A valine in the loop near the target's C-terminus sits amid a cluster of antibody side chains. The target is a bacterial GIY-YIG nuclease family protein, possibly one domain of it, and the binder is an antibody Fv.

Target: MSWFTYLVECSDGSYYVGITKDLASRVAEHNAGKGASWTRIRRPVKLRFAQPFPSKSDARKREAEIKGWRREKKEALWRSAVNVLGSPG

Starting design: VH: EVQLVESGGGVVQPGRSLRLSCAASGFTDDGYGLHWVRQAPGKGLEWVAVIFVKGGYIYYADSVKGRFTISRDNSKSTLYLQMNNLRAEDTAVYYCARSPGGSGSGSPYNPWLLAYWGQGTLVTVSS VL: QSVLTQPPSVSAAPGQKVTISCSGSSSNIGYGYVSWYQQLPGTAPKLLIYDNSKRPSGIPDRFSGSKSGTSATLGITGLQTGDEADYYCGTLDLSKMVLVFGGGTKLTVL

Computed backbone of the complex, before any changes:
């Protein structure tokens, strides 16, 4: 069982970074307005990136790191080899 | 030119173990997912497991979790599937499959896309 | 029981068009990128369509793919007897982080 650090693209083009054990359920929560206050008024959201970690603590560290990045660096995560979702060509 | 060749299939009794190998050749990049997929006689495809080359992530189908172990040997370009406590329902042709390479050369990165397949090796679990 | 649902068989005459459906859920087709695989009799599967609608090099444009909501469709026009095969859809399922396939569709060209 893994924890994921994930990134969604919101309807206004902003990004939201979080952690979860269940990517499908968490994205559904965001789109139902039951996620974070940021995403609630910026629906629908689209899952772009996920990276697995063995612990919640590791996922939190990665979340904090990514939150501090500029937009262009966050966007590069889509195509990175650590993205378990893959990136369409 | 690129090639995947499975080996190690055979006839074994229930409860026994078997180790499958997949030799890869002709590939020039390292950023991919390596998979096992099986097909029981007369049935459809069933995905078994993946190992990601970068990051070392491993996922299994529920039907094999705890009994099968996917691994690789980087020095020999070989993917393995260790199959323990085999059951009759594990009888199948086992395919090795590989995603396309990494994203740096303009190719799409999708570790879940089975772009290359071997010809398979038959495992029969019978008493 | 396959996670993705396909018709067990379809048939059409040479030169005609056929479509093969693939039905899933929000955790797989709804979020994933659908691929299609062709398996000719006695052979290994081969990638036919990726990223919902894209063709690898060497696949003729009479093969097409599309996705809408939680369903995907493979289209084949100008049917040839060499198209007789089993066809499988596949995609990532986010709920378990596994690859899931449809049950397969046997295409017969009559």
């Amino acid at each position: 069982m893994s924890w994921f650090t994930y990134l969604v693209e919101c309807s206004d083009g902003s990004y939201y970074v979080g952690i979860t054990k269940d990517l499908a359920s968490r994205v559904a929560e965001h789109n139902a307005g039951k996620g974070a206050s940021w995403t609630r008024i910026r629906r629908p959201v689209k899952l772009r990136f996920a990276q697995p970690f063995p612990s919640k603590s590791d996922a939190r560290k990665r979340e904090a790191e990514i939150k501090g990045w500029r937009r262009e660096k966050k966007e590069a995560l889509w195509r990175s080899a650590v993205n378990v979702l893959g990136s369409p060509g | 030119e690129v090639q995947l060749v499975e080996s190690g299939g055979g006839v074994v009794q229930p409860g026994r173990s078997l180790r499958l190998s997949c030799a890869a050749s002709g590939f020039t990049d390292d950023g991919y997912g390596l998979h096992w997929v099986r097909q029981a006689p007369g049935k459809g495809l069933e995905w078994v497991a993946v190992i990601f080359v970068k990051g070392g992530y491993i996922y299994y189908a529920d039907s094999v979790k705890g009994r099968f172990t996917i691994s690789r040997d980087n020095s020999k370009s070989t993917l393995y599937l260790q199959m323990n406590n085999l059951r009759a329902e594990d009888t199948a042709v086992y395919y090795c499959a590989r995603s396309p390479g990494g994203s740096g050369s303009g190719s799409p990165y999708n570790p879940w896309l089975l772009a290359y397949w071997g010809q398979g090796t038959l495992v029969t679990v019978s008493s | 029981q396959s996670v993705l649902t396909q018709p067990p068989s379809v048939s059409a005459a040479p030169g005609q068009k056929v479509t093969i459906s693939c039905s899933g859920s929000s955790s797989n087709i709804g979020y994933g990128y659908v691929s299609w695989y062709q398996q000719l009799p006695g052979t290994a599967p081969k990638l036919l369509i990726y990223d919902n609608s894209k063709r690898p090099s060497g696949i003729p444009d009479r093969f097409s793919g599309s996705k809408s909501g939680t369903s995907a469709t493979l289209g084949i026009t100008g049917l040839q007897t060499g198209d007789e095969a089993d066809y499988y859809c596949g995609t990532l399922d986010l709920s378990k982080m596994v690859l899931v396939f449809g049950g397969g569709t046997k295409l017969t060209v009559l």

That valine is V84. HC and LC mark the binder's heavy and light chains, each numbered sequentially. All structures and binding outcomes here are computed predictions, not measurements.

## Trial 1: HC Y57F

HC Y57, in CDR-H2, packs on target P52 and V84. With Y57F, predicted binding comes out about equal to the starting design, which remains the running best. Phenylalanine keeps only the P52 contact, so the hydroxyl seems dispensable here.

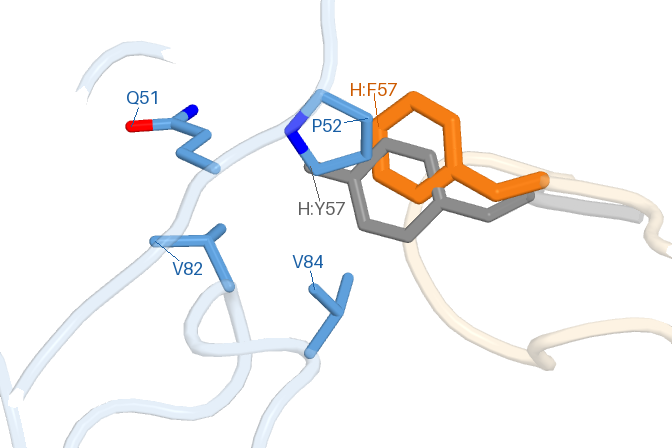
HC Y57F near target P52 and V84, with the old side chain gray, the new one orange and target residues blue. In every panel, a dashed line is a polar contact in that particular model; some don't hold up in repeat predictions, and the text doesn't count them.

## Trial 2: LC D51T/L94S

LC D51, in CDR-L2, touches target P88 and hydrogen-bonds to the G89 backbone. LC L94, in CDR-L3, lies against target A24 and L47. Predicted affinity after D51T/L94S is sharply reduced. The variant has no reliable pose. Serine may cover that nonpolar patch poorly, but either edit could be responsible.

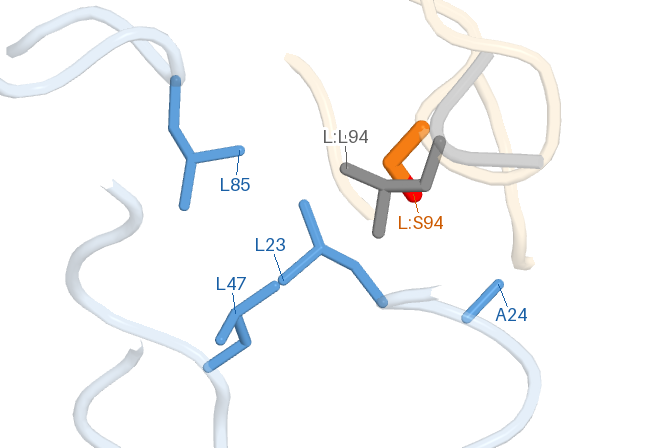
LC L94S near target A24 and L47.

## Trial 3: LC Y33G

LC Y33, in CDR-L1, rests on target P88. For the Y33G variant, modelled affinity stays level, and the edit is not kept. Glycine makes no lasting contact, suggesting that the ring adds little.

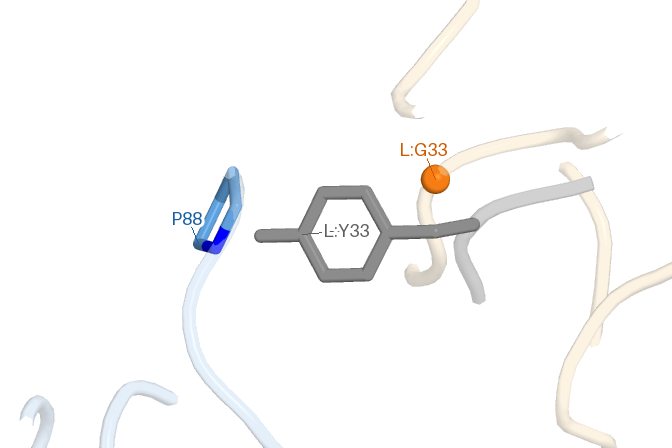
LC Y33G beside target P88.

## Trial 4: HC Y59L

HC Y59, in CDR-H2, only grazes target F4, P52 and V84. With Y59L, binding is expected to match the running best, which stands. Leucine sits clear of the target, and LC M97 loses target F4. These contacts appear marginal at this stage.

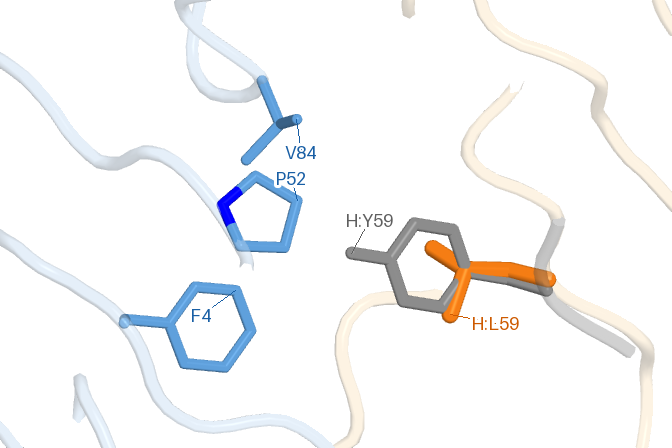
HC Y59L near target F4, P52 and V84.

## Trial 5: LC L92R

LC L92, in CDR-L3, packs against target L85. Given L92R, predicted binding drops steeply. Arginine still touches L85 and adds a hydrogen bond to its backbone, which probably cannot repay the cost of burying a charge where two leucines met.

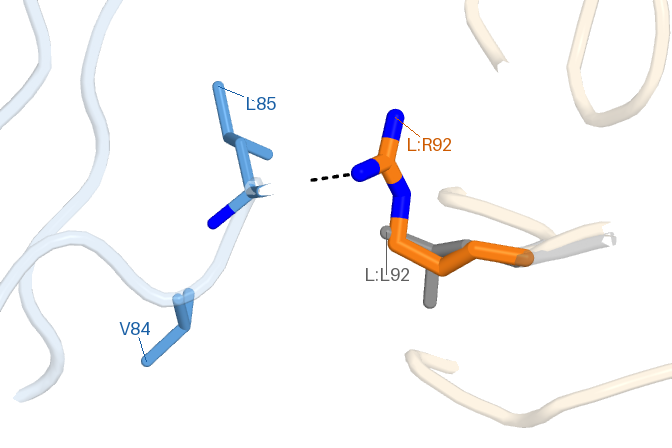
LC L92R beside target V84 and L85.

## Trial 6: HC P111A and LC L94R

HC P111, in CDR-H3, brushes target N83, V84 and G86, while LC L94 covers target A24 and L47. Versus the running best, P111A/L94R is probably a far weaker binder. No dependable pose emerges. Alanine may loosen the loop, or arginine may suit the nonpolar patch badly.

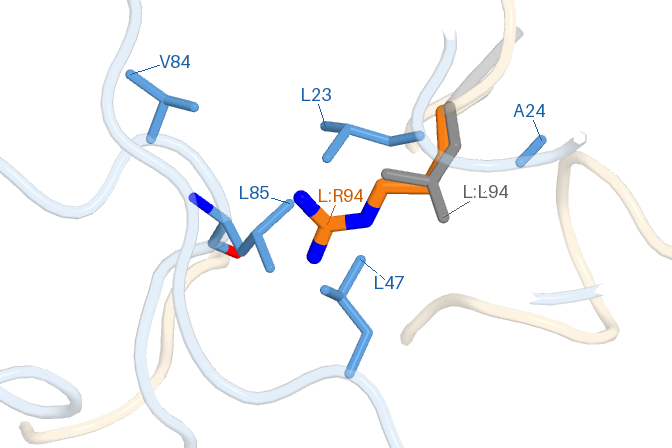
LC L94R, overlaid on the earlier design's pose, near target A24 and L47.

## Trial 7: HC N110M/W112L

In CDR-H3, HC N110 skims target L85 and G86, and HC W112 hydrogen-bonds to the target V84 backbone. With N110M/W112L, computed binding comes out much weaker. The pose is uncertain. Leucine cannot replace the indole's hydrogen bond, though methionine may share the blame.

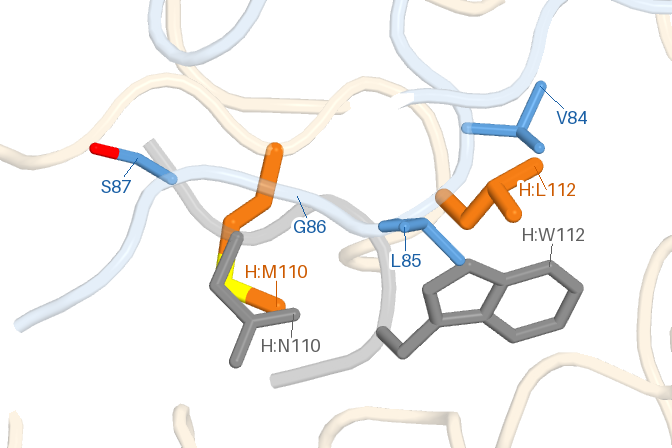
HC N110M/W112L near target V84, L85 and G86.

## Trial 8: LC Y31I/L92Y

LC Y31, in CDR-L1, contacts target V27, and LC L92 meets target L85. Predicted affinity after Y31I/L92Y is greatly reduced. The variant finds no trustworthy placement. Tyrosine may crowd L85, but its effect cannot be separated from losing the ring at LC 31.

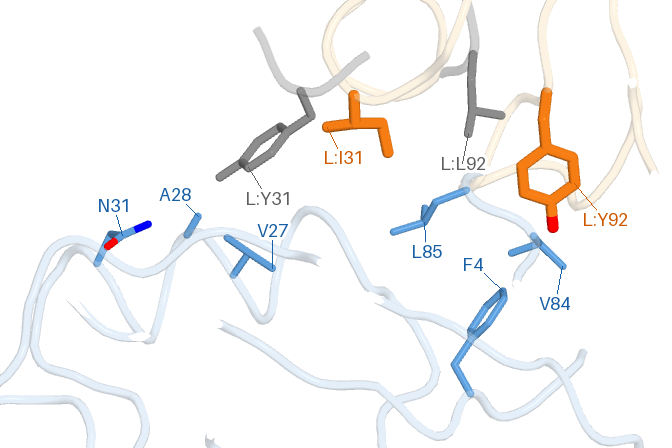
LC Y31I/L92Y near target V27 and L85.

## Trial 9: HC S103Y/N110T

HC S103, in CDR-H3, has no persistent target contact, and HC N110 lightly touches target L85 and G86. For S103Y/N110T, predicted affinity rises, making this the running best.

HC Y103 stays off the target, while HC T110 packs on target P88, as HC P108 now does. HC Y57 gains a hydrogen bond to the target V82 backbone, and HC Y59 settles onto target V84. Branched threonine may seat the loop better, although neither edit is tested alone.

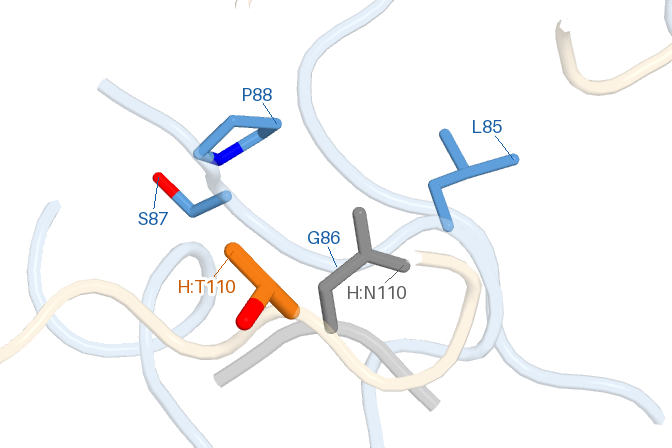
HC N110T near target G86 and P88.

## Trial 10: HC Y109I and LC Y31F

HC Y109, in CDR-H3, lies along target R79, S80, A81 and G86, hydrogen-bonds to the A81 backbone and pairs backbone to backbone with S87. LC Y31 now packs on target L47 and L85. With Y109I/Y31F, binding is expected to decrease.

LC F31 keeps its contacts, but HC I109 retains only R79 and the S87 pairing. CDR-H2 also loses contacts with target V82 and V84, despite gains elsewhere at G86 and G89. Losing the long, hydrogen-bonding tyrosine at HC 109 is the likelier cause, though unproven.

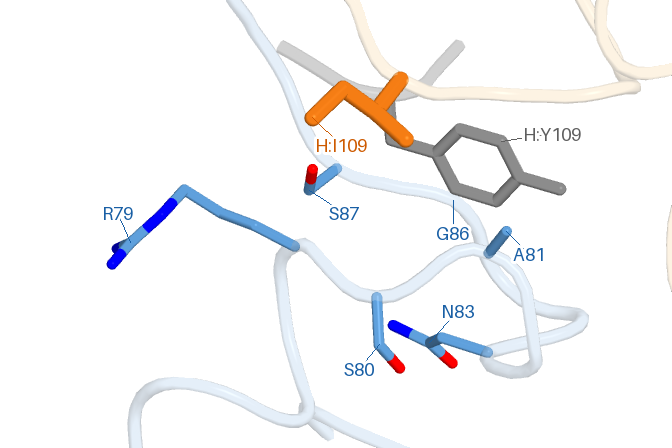
HC Y109I near target R79, A81 and S87.

## Trial 11: HC G55T

HC G55, in CDR-H2, makes no steady contact. Given G55T, modelled binding rises, and the edit joins the running best. Threonine packs on target A81 and V82, apparently filling empty space beside these small nonpolar residues and outweighing the loss of HC Y57's hydrogen bond to V82.

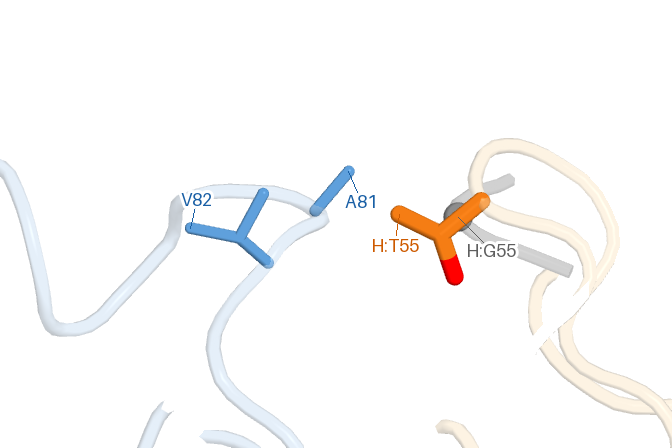
HC G55T beside target A81 and V82.

## Trial 12: HC W112Y

HC W112 hydrogen-bonds to the target V84 backbone. Versus the running best, W112Y is predicted to be a much weaker binder. Tyrosine hardly reaches V84, and HC T55 loses target A81. As with leucine earlier, the replacement probably cannot put a donor where the indole NH sits.

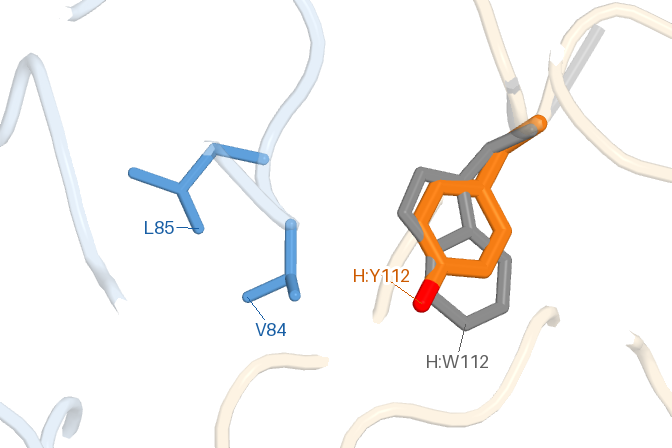
HC W112Y near target V84 and L85.

## Trial 13: HC T110V

HC T110 rests against target P88. With T110V, predicted binding comes out about equal, so threonine stays. The similarly shaped valine keeps the contact, suggesting that shape matters more than the hydroxyl.

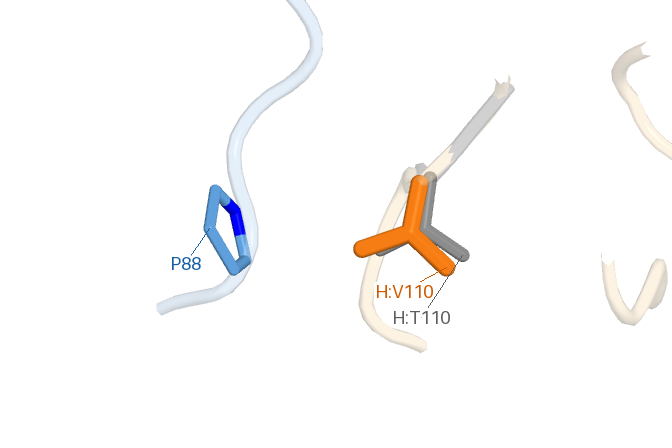
HC T110V beside target P88.

## Trial 14: HC F52G

HC F52, in CDR-H2, packs on target V84. Computed affinity after F52G is heavily reduced. Glycine loses that contact, and HC T55, Y57 and Y109 lose target A81, V82 and R79 respectively. The ring likely both covers V84 and braces its neighbours.

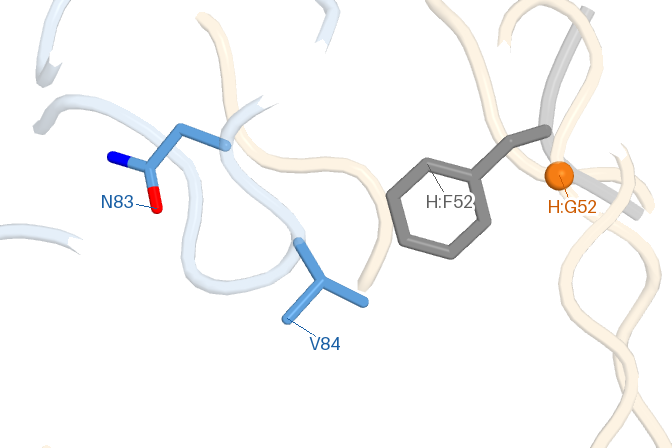
HC F52G near target N83 and V84.

## Trial 15: HC Y59V

HC Y59 now packs on target V84. For Y59V, predicted affinity falls. Valine makes no stable contact. HC Y32 gains contacts with target S80, A81 and N83, but HC T55, Y57 and P108 lose A81, V82 and P88. Unlike in trial 4, the ring is engaged, which may explain why removing it now costs something.

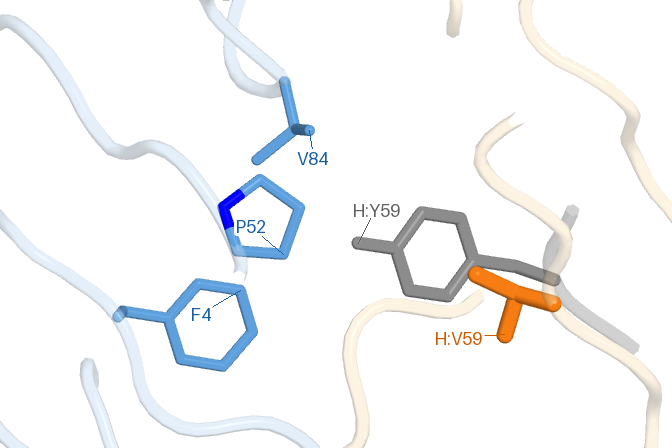
HC Y59V near target F4, P52 and V84.

## Trial 16: LC D51Y

LC D51 touches target P88. With D51Y, binding is expected to stay level, and the edit is not kept. Tyrosine packs on P88 and hydrogen-bonds to the target S87 backbone, while HC T110 loses P88, perhaps an even trade.

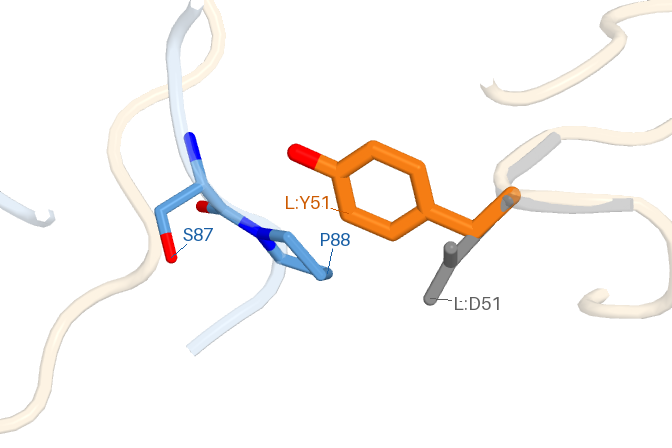
LC D51Y beside target S87 and P88.

## The final design

The best design overall carries HC G55T/S103Y/N110T. It has a confidently modelled interface and is predicted to bind far better than the start.

Final design: VH: EVQLVESGGGVVQPGRSLRLSCAASGFTDDGYGLHWVRQAPGKGLEWVAVIFVKTGYIYYADSVKGRFTISRDNSKSTLYLQMNNLRAEDTAVYYCARSPGGYGSGSPYTPWLLAYWGQGTLVTVSS VL: QSVLTQPPSVSAAPGQKVTISCSGSSSNIGYGYVSWYQQLPGTAPKLLIYDNSKRPSGIPDRFSGSKSGTSATLGITGLQTGDEADYYCGTLDLSKMVLVFGGGTKLTVL

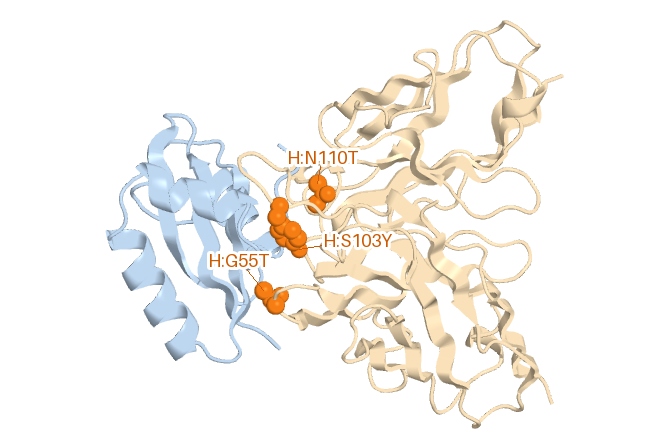
The final complex, with the target pale blue, the binder pale orange and side chains that differ from the start as orange spheres.

## What this target wants

The predictions favor enclosing target V84 and L85 in nonpolar side chains while hydrogen-bonding to their loop's backbone. The clearest preferences are phenylalanine at HC 52 over V84, tryptophan at HC 112 for the V84 backbone, and leucine at LC 92 against L85. Tyrosine at HC 59 helps once it reaches V84. Tyrosine at HC 109 and leucine at LC 94 look worth keeping, though both are changed only in paired edits.

Compact, branched side chains suit the edges: threonine at HC 55 beside target A81 and V82, and threonine or valine at HC 110 beside target P88. LC 33, LC 51 and HC 57 each tolerate a substitution without predicted gain.

The predictions argue against putting a charge beside target L85, stripping the rings around V84, or replacing the tryptophan, and an added hydrogen bond alone does not signal a better design.